# A nanobody against a STAS/SEC14 domain

The binder covers a surface where a helix and several strands present hydrophobic side chains, bordered by polar and charged residues. The target is a STAS/SEC14 domain-containing protein from Flavobacteriaceae, and the binder is a nanobody that reaches it mainly through two loops, CDR2 and CDR3.

Target sequence: MKLAMVSTFEFSDDVVGIMIDSNVNKKLLDEIHKIIEEKFDREKPMNLFVEIREGVDIPVNIILKDLLFKLKNAARFKKIAVVTCSGIFQKAMKAKDLLMEAEVEVFTHKDRIVAMNWIAE

Starting nanobody: QVQLQESGGGLVAAGGSLRLSCAASGNIFSDSVMGWYRQAPGKERELVASILTPRVTHYADSVKGRFTISRDNAKNTVYLAMASLKPEDTAVYYCAASLGGGFPPFLVNPEYYDYWGQGTQVTVSS

In silico complex, binder last:
Amino acid sequence: MKLAMVSTFEFSDDVVGIMIDSNVNKKLLDEIHKIIEEKFDREKPMNLFVEIREGVDIPVNIILKDLLFKLKNAARFKKIAVVTCSGIFQKAMKAKDLLMEAEVEVFTHKDRIVAMNWIAE
Amino acid sequence: QVQLQESGGGLVAAGGSLRLSCAASGNIFSDSVMGWYRQAPGKERELVASILTPRVTHYADSVKGRFTISRDNAKNTVYLAMASLKPEDTAVYYCAASLGGGFPPFLVNPEYYDYWGQGTQVTVSS
Repeated sequence: MKLAMVSTFEFSDDVVGIMIDSNVNKKLLDEIHKIIEEKFDREKPMNLFVEIREGVDIPVNIILKDLLFKLKNAARFKKIAVVTCSGIFQKAMKAKDLLMEAEVEVFTHKDRIVAMNWIAE
Repeated sequence: QVQLQESGGGLVAAGGSLRLSCAASGNIFSDSVMGWYRQAPGKERELVASILTPRVTHYADSVKGRFTISRDNAKNTVYLAMASLKPEDTAVYYCAASLGGGFPPFLVNPEYYDYWGQGTQVTVSS
């Protein structure tokens, strides 16, 4: 089955989900951020679940741009779960450390269901 | 090999309630997505509700607040509690299951479901 480069979904009433199945450049990141910002019109902070599929590459400058977006909008998020492939895991952990946010967690694909339960708490 | 068997359908007056059950025979893992779809005459089959865990669920907008999906992994059974039924809820309701993975799009996309039940008729009279 052919998947879209970015898929969006919602579960458990207040979790916004994004699945990324393509390399992320500035244009795609801007589209992802626009989707997230559109959900900010809700009356409460969002729970964000992001899955990055196997084989996806995200350059460091794109990770830093995304980090700045999350810092700028920190009050709009309650919890963020990132489920990622092994190739991006260490970059994601470094980005998490720079955020110093108590409510951000990074998972591998084998722990996807743990991540989904955690974000839906 | 998994077989799914629905029960609990029937005729009910508008405003009434029904509880559908779907028993799975065979190995349905706790990380399998299970769901309910429905098909009215002349319409495409549509998602009603799906569940991975008690906390990870999805509902069609048309049934939110009226229907509740739940599962009992010890009994390999998924349930759909339907309340405040309307004539437009009239349809054949199908149970569906996916084998493993817990992949988020499975909650809404019928192409990811590997097994389907025979369906049970729900008819809501005005």

All structures and outcomes here come from computation, not experiment. Numbering is sequential along each chain and follows no antibody scheme. Mutations are always in the binder, and each mutant is built from and compared with the incumbent, the best design so far.

## The hydrophobic patch and the helix

Does Asp31Ile + Pro104Leu + Tyr112Leu cost us any binding?

Result: Yes, the predicted loss is large. In the incumbent, Pro104 sits against target Phe9, Phe49, Arg112 and Met116, Tyr112 meets target Met1, and Asp31 grazes target Ile113. The mutant cannot be placed reliably, so no single mutation can be blamed.

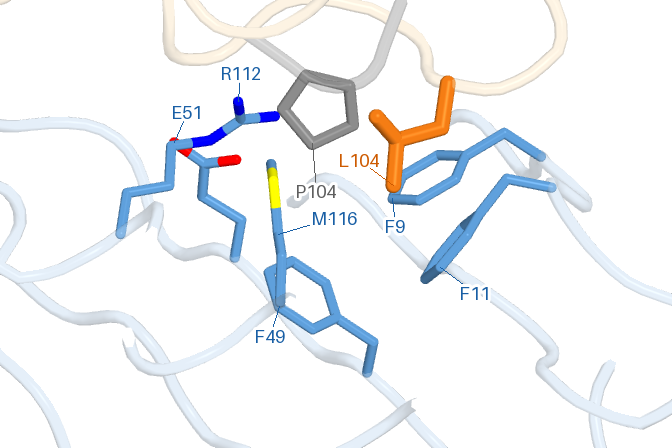
Pro104Leu near target Phe9, Phe49 and Met116, with the old side chain gray, the new one orange and target residues blue. Each close-up shows one of several predicted models, with close polar atoms joined by dashes; a bond that most other predictions lack is treated as absent in the text.

Does Leu52Tyr + Arg55Ala improve binding, or is it a liability?

Result: It is a serious predicted liability. Leu52 rests on target Ile113 and Met116, while Arg55 forms a salt bridge with target Glu121. Tyrosine may crowd the helix and alanine has no charge, but the mutant's position is too uncertain to confirm either explanation.

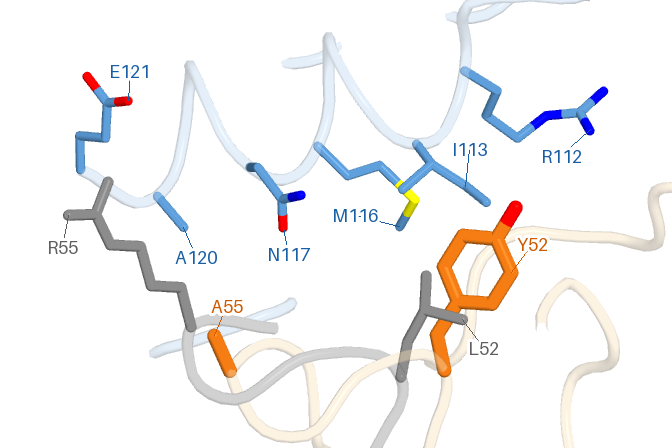
Leu52Tyr + Arg55Ala beside target Ile113, Met116 and Glu121.

What is the verdict on Val56Leu + Asn109Gly: tighter, looser or the same?

Result: Much looser, as modelled. Val56 nestles among target Phe11, Met116 and Asn117, whereas binder Asn109 has no lasting partner. Leucine might fit poorly, or glycine might slacken CDR3; no dependable complex emerges to decide.

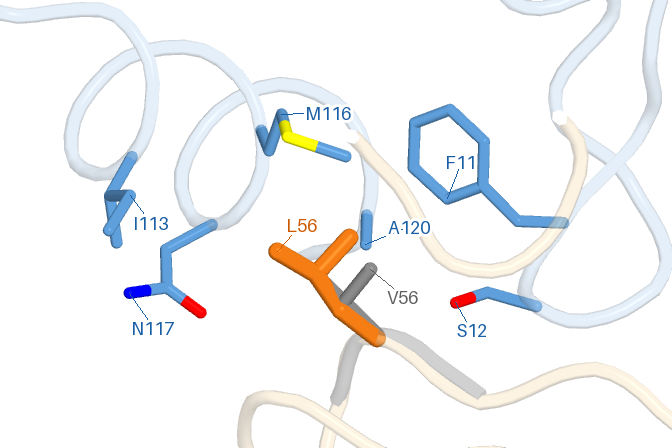
Val56Leu, overlaid on the incumbent's pose, near target Phe11, Met116 and Asn117.

What does Thr53Leu + Thr57Met do to affinity?

Result: It sharply lowers predicted affinity. Thr53 hydrogen-bonds to target Asn117, and Thr57 pairs its backbone with that of target Ser12. Losing the hydroxyl at binder position 53 may matter, though the mutant's contacts are unresolved.

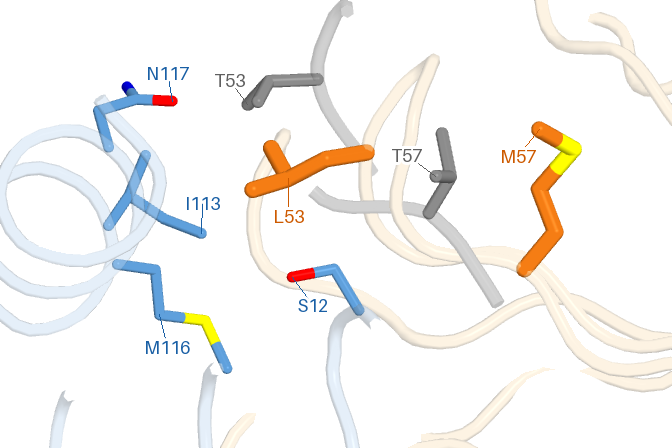
Thr53Leu + Thr57Met with target Ser12 and Asn117.

Does Arg55Gln + Asn109Trp + Tyr112Phe cost us any binding?

Result: Yes, a great deal in the prediction. Glutamine cannot keep the salt bridge to target Glu121, tryptophan adds bulk, and phenylalanine removes the hydroxyl from a ring touching target Met1. Without a trustworthy placement, the lost charge is only one suspect.

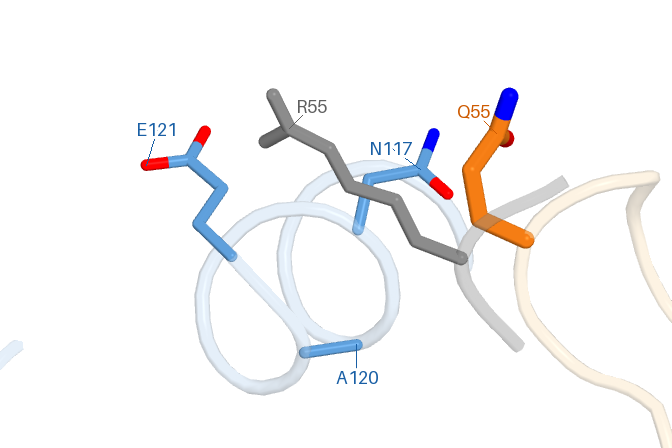
Arg55Gln near target Asn117, Ala120 and Glu121.

Is Leu52Val + Pro104Leu + Tyr112Trp an improvement or a liability?

Result: A major liability for computed binding. The mutations shorten the side chain on the target helix and enlarge those facing target Phe49 and Met1. No convincing arrangement is found, leaving the cause open.

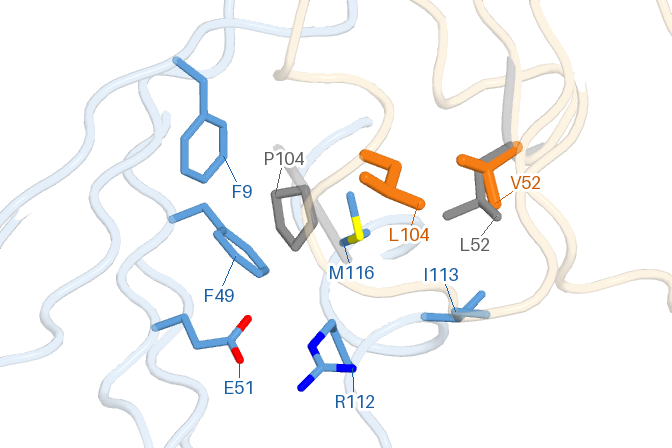
Leu52Val + Pro104Leu, overlaid on the incumbent's pose, near target Phe9, Phe49 and Met116.

## CDR3 around target Met19

Is binding tighter, looser or the same with Phe103Trp + Pro105Ala?

Result: Looser, by prediction. Trp103 keeps phenylalanine's contacts with target Met19 and Arg53 but trades target Leu3 for Arg112. Ala105 gives up proline's contact with target Met19 and only brushes Phe9. Binder Pro104 gains target Phe11, which apparently does not compensate.

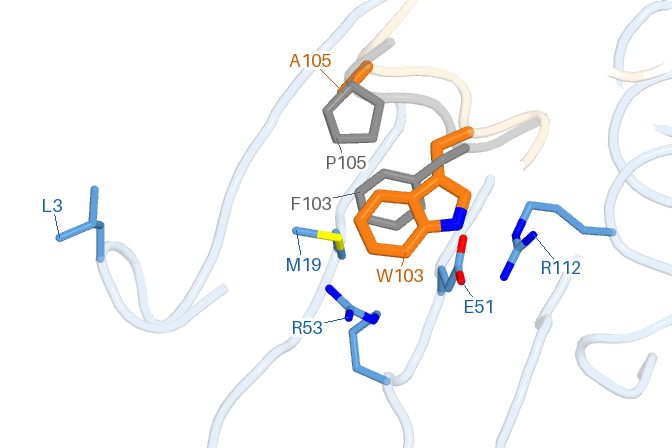
Phe103Trp + Pro105Ala among target Leu3, Met19, Arg53 and Arg112.

How does Leu52Val + Gly101Met + Pro105Arg affect affinity?

Result: Expected affinity falls steeply, and the starting design remains the incumbent. The Gly101 backbone bonds to target Arg112, and Pro105 lies on target Met19. A charge may be unwelcome on that nonpolar surface, but there is no reliable model of this complex.

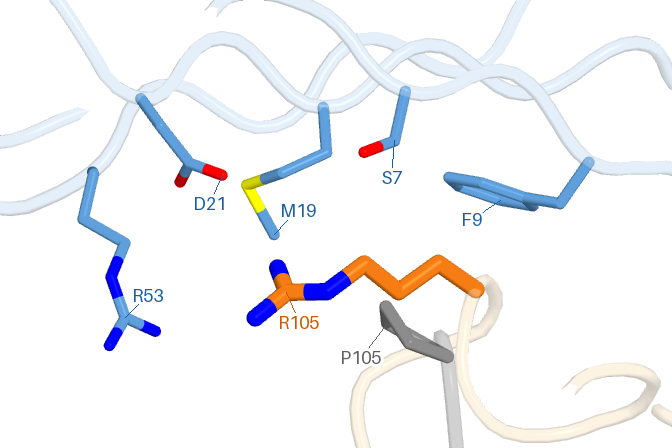
Pro105Arg near target Phe9, Met19 and Arg53.

## CDR2 along target Ser12 and Asp13

Does Leu52Ile + Thr57Tyr + Gly101Asn cost us any binding?

Result: No, it gains predicted binding and becomes the incumbent. Tyr57 retains the backbone bonds to target Ser12, now leans on that residue, and hydrogen-bonds to target Asp13. Ile52 keeps target Met116 but leaves Ile113, while Asn101 preserves the backbone bond to target Arg112. Tyrosine's reach plausibly helps, although its effect is not isolated.

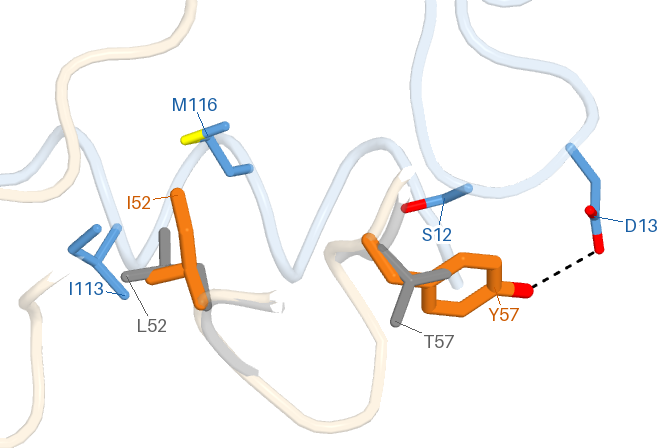
Leu52Ile + Thr57Tyr with target Ser12, Asp13, Ile113 and Met116.

Does Asp31Asn + Tyr57Leu + His58Tyr help binding, or is it a liability?

Result: It is a severe liability in the model. Asn31 still touches target Ile113, but Leu57 keeps only the backbone pairing with target Ser12, and Tyr58 loses histidine's bond to the target Glu10 backbone. The binder's Arg55 salt bridge and Thr53 packing also go, suggesting a wider disturbance of CDR2.

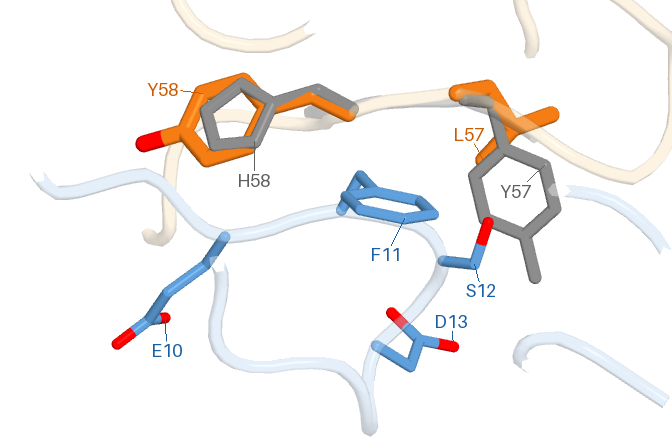
Tyr57Leu + His58Tyr along target Glu10, Ser12 and Asp13.

## The strand face and its polar rim

What is the verdict on Phe103Tyr + Pro105Ile: tighter, looser or the same?

Result: Tighter, as predicted, and both mutations carry forward. Tyr103 stays on target Met19, exchanges packing against target Leu3 and Arg53 for Met1, Glu51 and Arg112, and hydrogen-bonds to both arginines. Ile105 covers target Phe9 as well as Met19. Binder Pro104 gains target Phe11 and binder Tyr112 bonds to the target Lys2 backbone, though binder Asn101 loses its bond. A hydroxyl seems to suit the rim, and a larger hydrocarbon the strands.

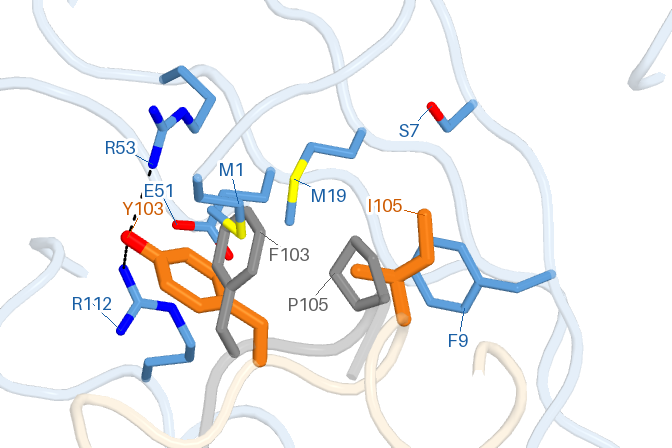
Phe103Tyr + Pro105Ile among target Phe9, Met19, Glu51, Arg53 and Arg112.

What does Pro104Leu + Tyr112Phe do to affinity?

Result: It leaves computed affinity about unchanged, so the incumbent stays. Leu104 adds target Met19 to proline's contacts, and the binder's Asn101 and Gly102 backbones bond to target Arg112. However, Phe112 loses target Met1 and Lys2, and binder Tyr103 sheds much of its packing. These changes may cancel, and neither mutation need explain the earlier losses that included it.

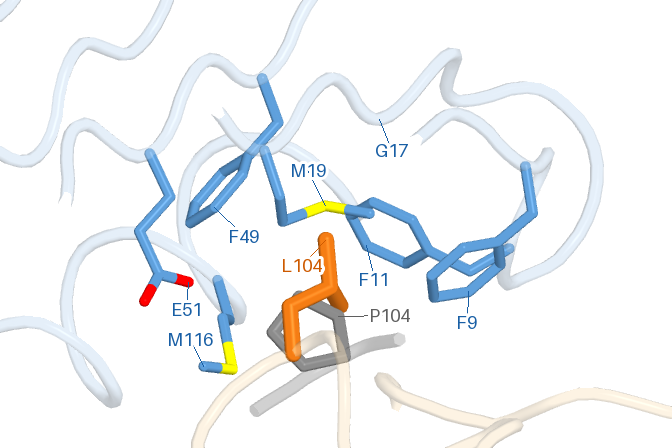
Pro104Leu against target Phe9, Phe11, Met19, Phe49 and Met116.

Does Val56Ile + Tyr57Arg cost us any binding?

Result: Yes, the expected cost is heavy. Ile56 holds target Met116 and Asn117 but loses Phe11. Arg57 scarcely reaches target Ser12, forfeiting the backbone pairing and the bond to target Asp13. Opposite charge alone apparently cannot secure that aspartate.

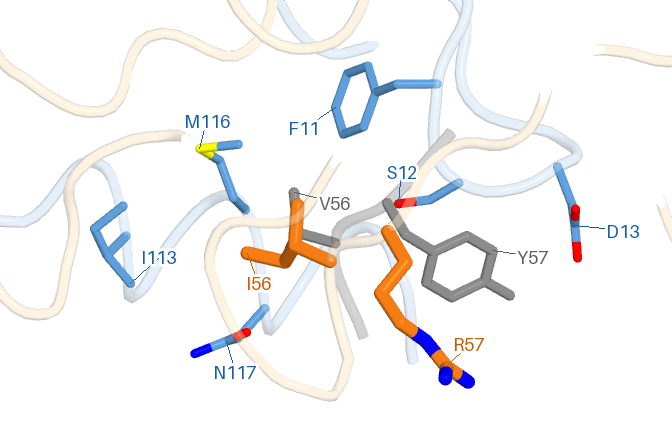
Val56Ile + Tyr57Arg near target Phe11, Ser12, Asp13 and Met116.

Is Gly102Tyr + Leu107Val an improvement or a liability?

Result: A liability for predicted binding. Tyr102 lies against target Arg112, which glycine only skimmed, but Val107 loses leucine's contact with target Phe11. Binder Tyr112 also releases target Lys2 and Leu3. Valine may simply be too short.

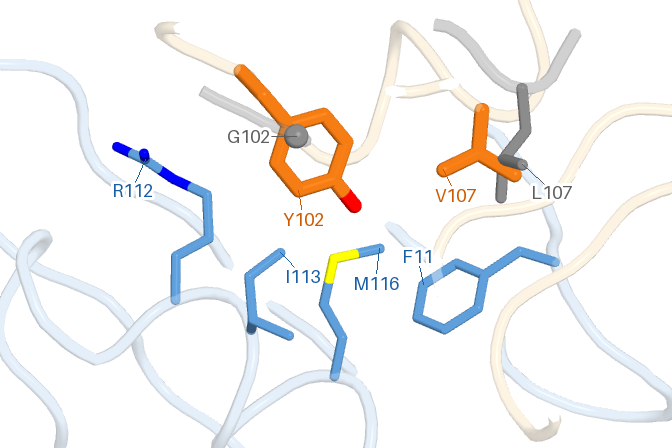
Gly102Tyr + Leu107Val with target Phe11, Arg112 and Met116.

Is binding tighter, looser or the same with Asp31Met + Tyr57Asn?

Result: Looser, as computed. Met31 lacks aspartate's contact with target Ile113. Asn57 maintains the backbone bonds to target Ser12 but loses the packing there and the bond to target Asp13, consistent with a useful role for tyrosine's side chain.

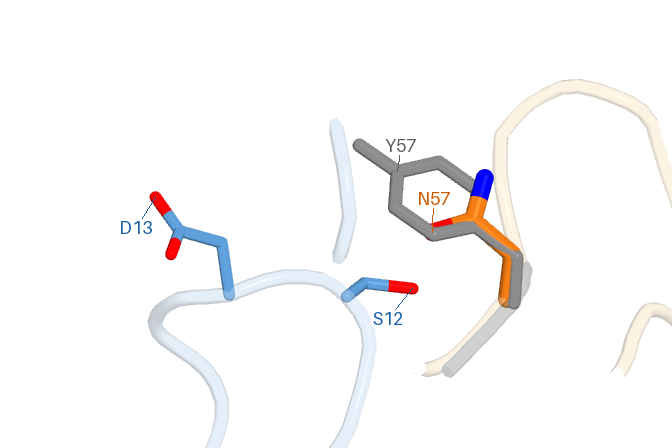
Tyr57Asn beside target Ser12 and Asp13.

## The whole interface

The best design carries Leu52Ile + Thr57Tyr + Gly101Asn + Phe103Tyr + Pro105Ile. It is predicted to bind far better than the start, with a confidently modelled interface.

Final sequence: QVQLQESGGGLVAAGGSLRLSCAASGNIFSDSVMGWYRQAPGKERELVASIITPRVYHYADSVKGRFTISRDNAKNTVYLAMASLKPEDTAVYYCAASLGNGYPIFLVNPEYYDYWGQGTQVTVSS

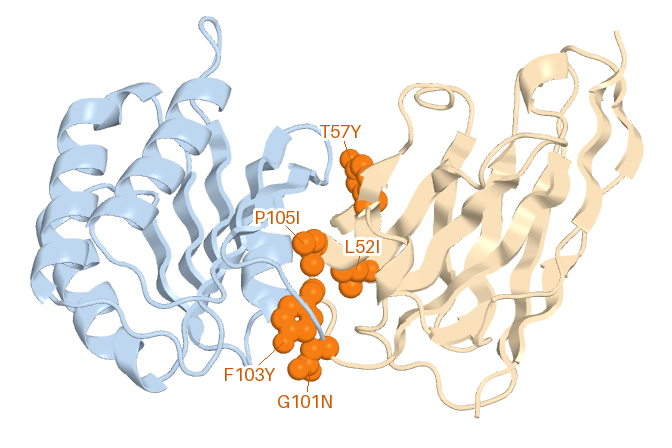
The final complex, with the target pale blue, the binder pale orange and the mutated side chains as orange spheres.

In the binder's CDR3, the predictions favor nonpolar side chains over target Phe9, Phe11, Met19 and Phe49: proline at 104 (leucine can be tolerated), isoleucine at 105 and leucine at 107. They favor tyrosine at the margins, with binder Tyr103 bonding to the target's arginines and binder Tyr112 covering its N-terminal segment.

In CDR2, they favor compact hydrophobic Ile52 and Val56 against target Met116, surrounded by polar partners: Thr53 for target Asn117, Arg55 for target Glu121, Tyr57 for target Ser12 and Asp13, and His58 for the target Glu10 backbone.

They argue against removing the binder's charge at 55, enlarging 56, replacing tyrosine at 57, putting alanine or arginine at 105, or shortening 107. Because every mutant combines mutations, each of these preferences remains an inference.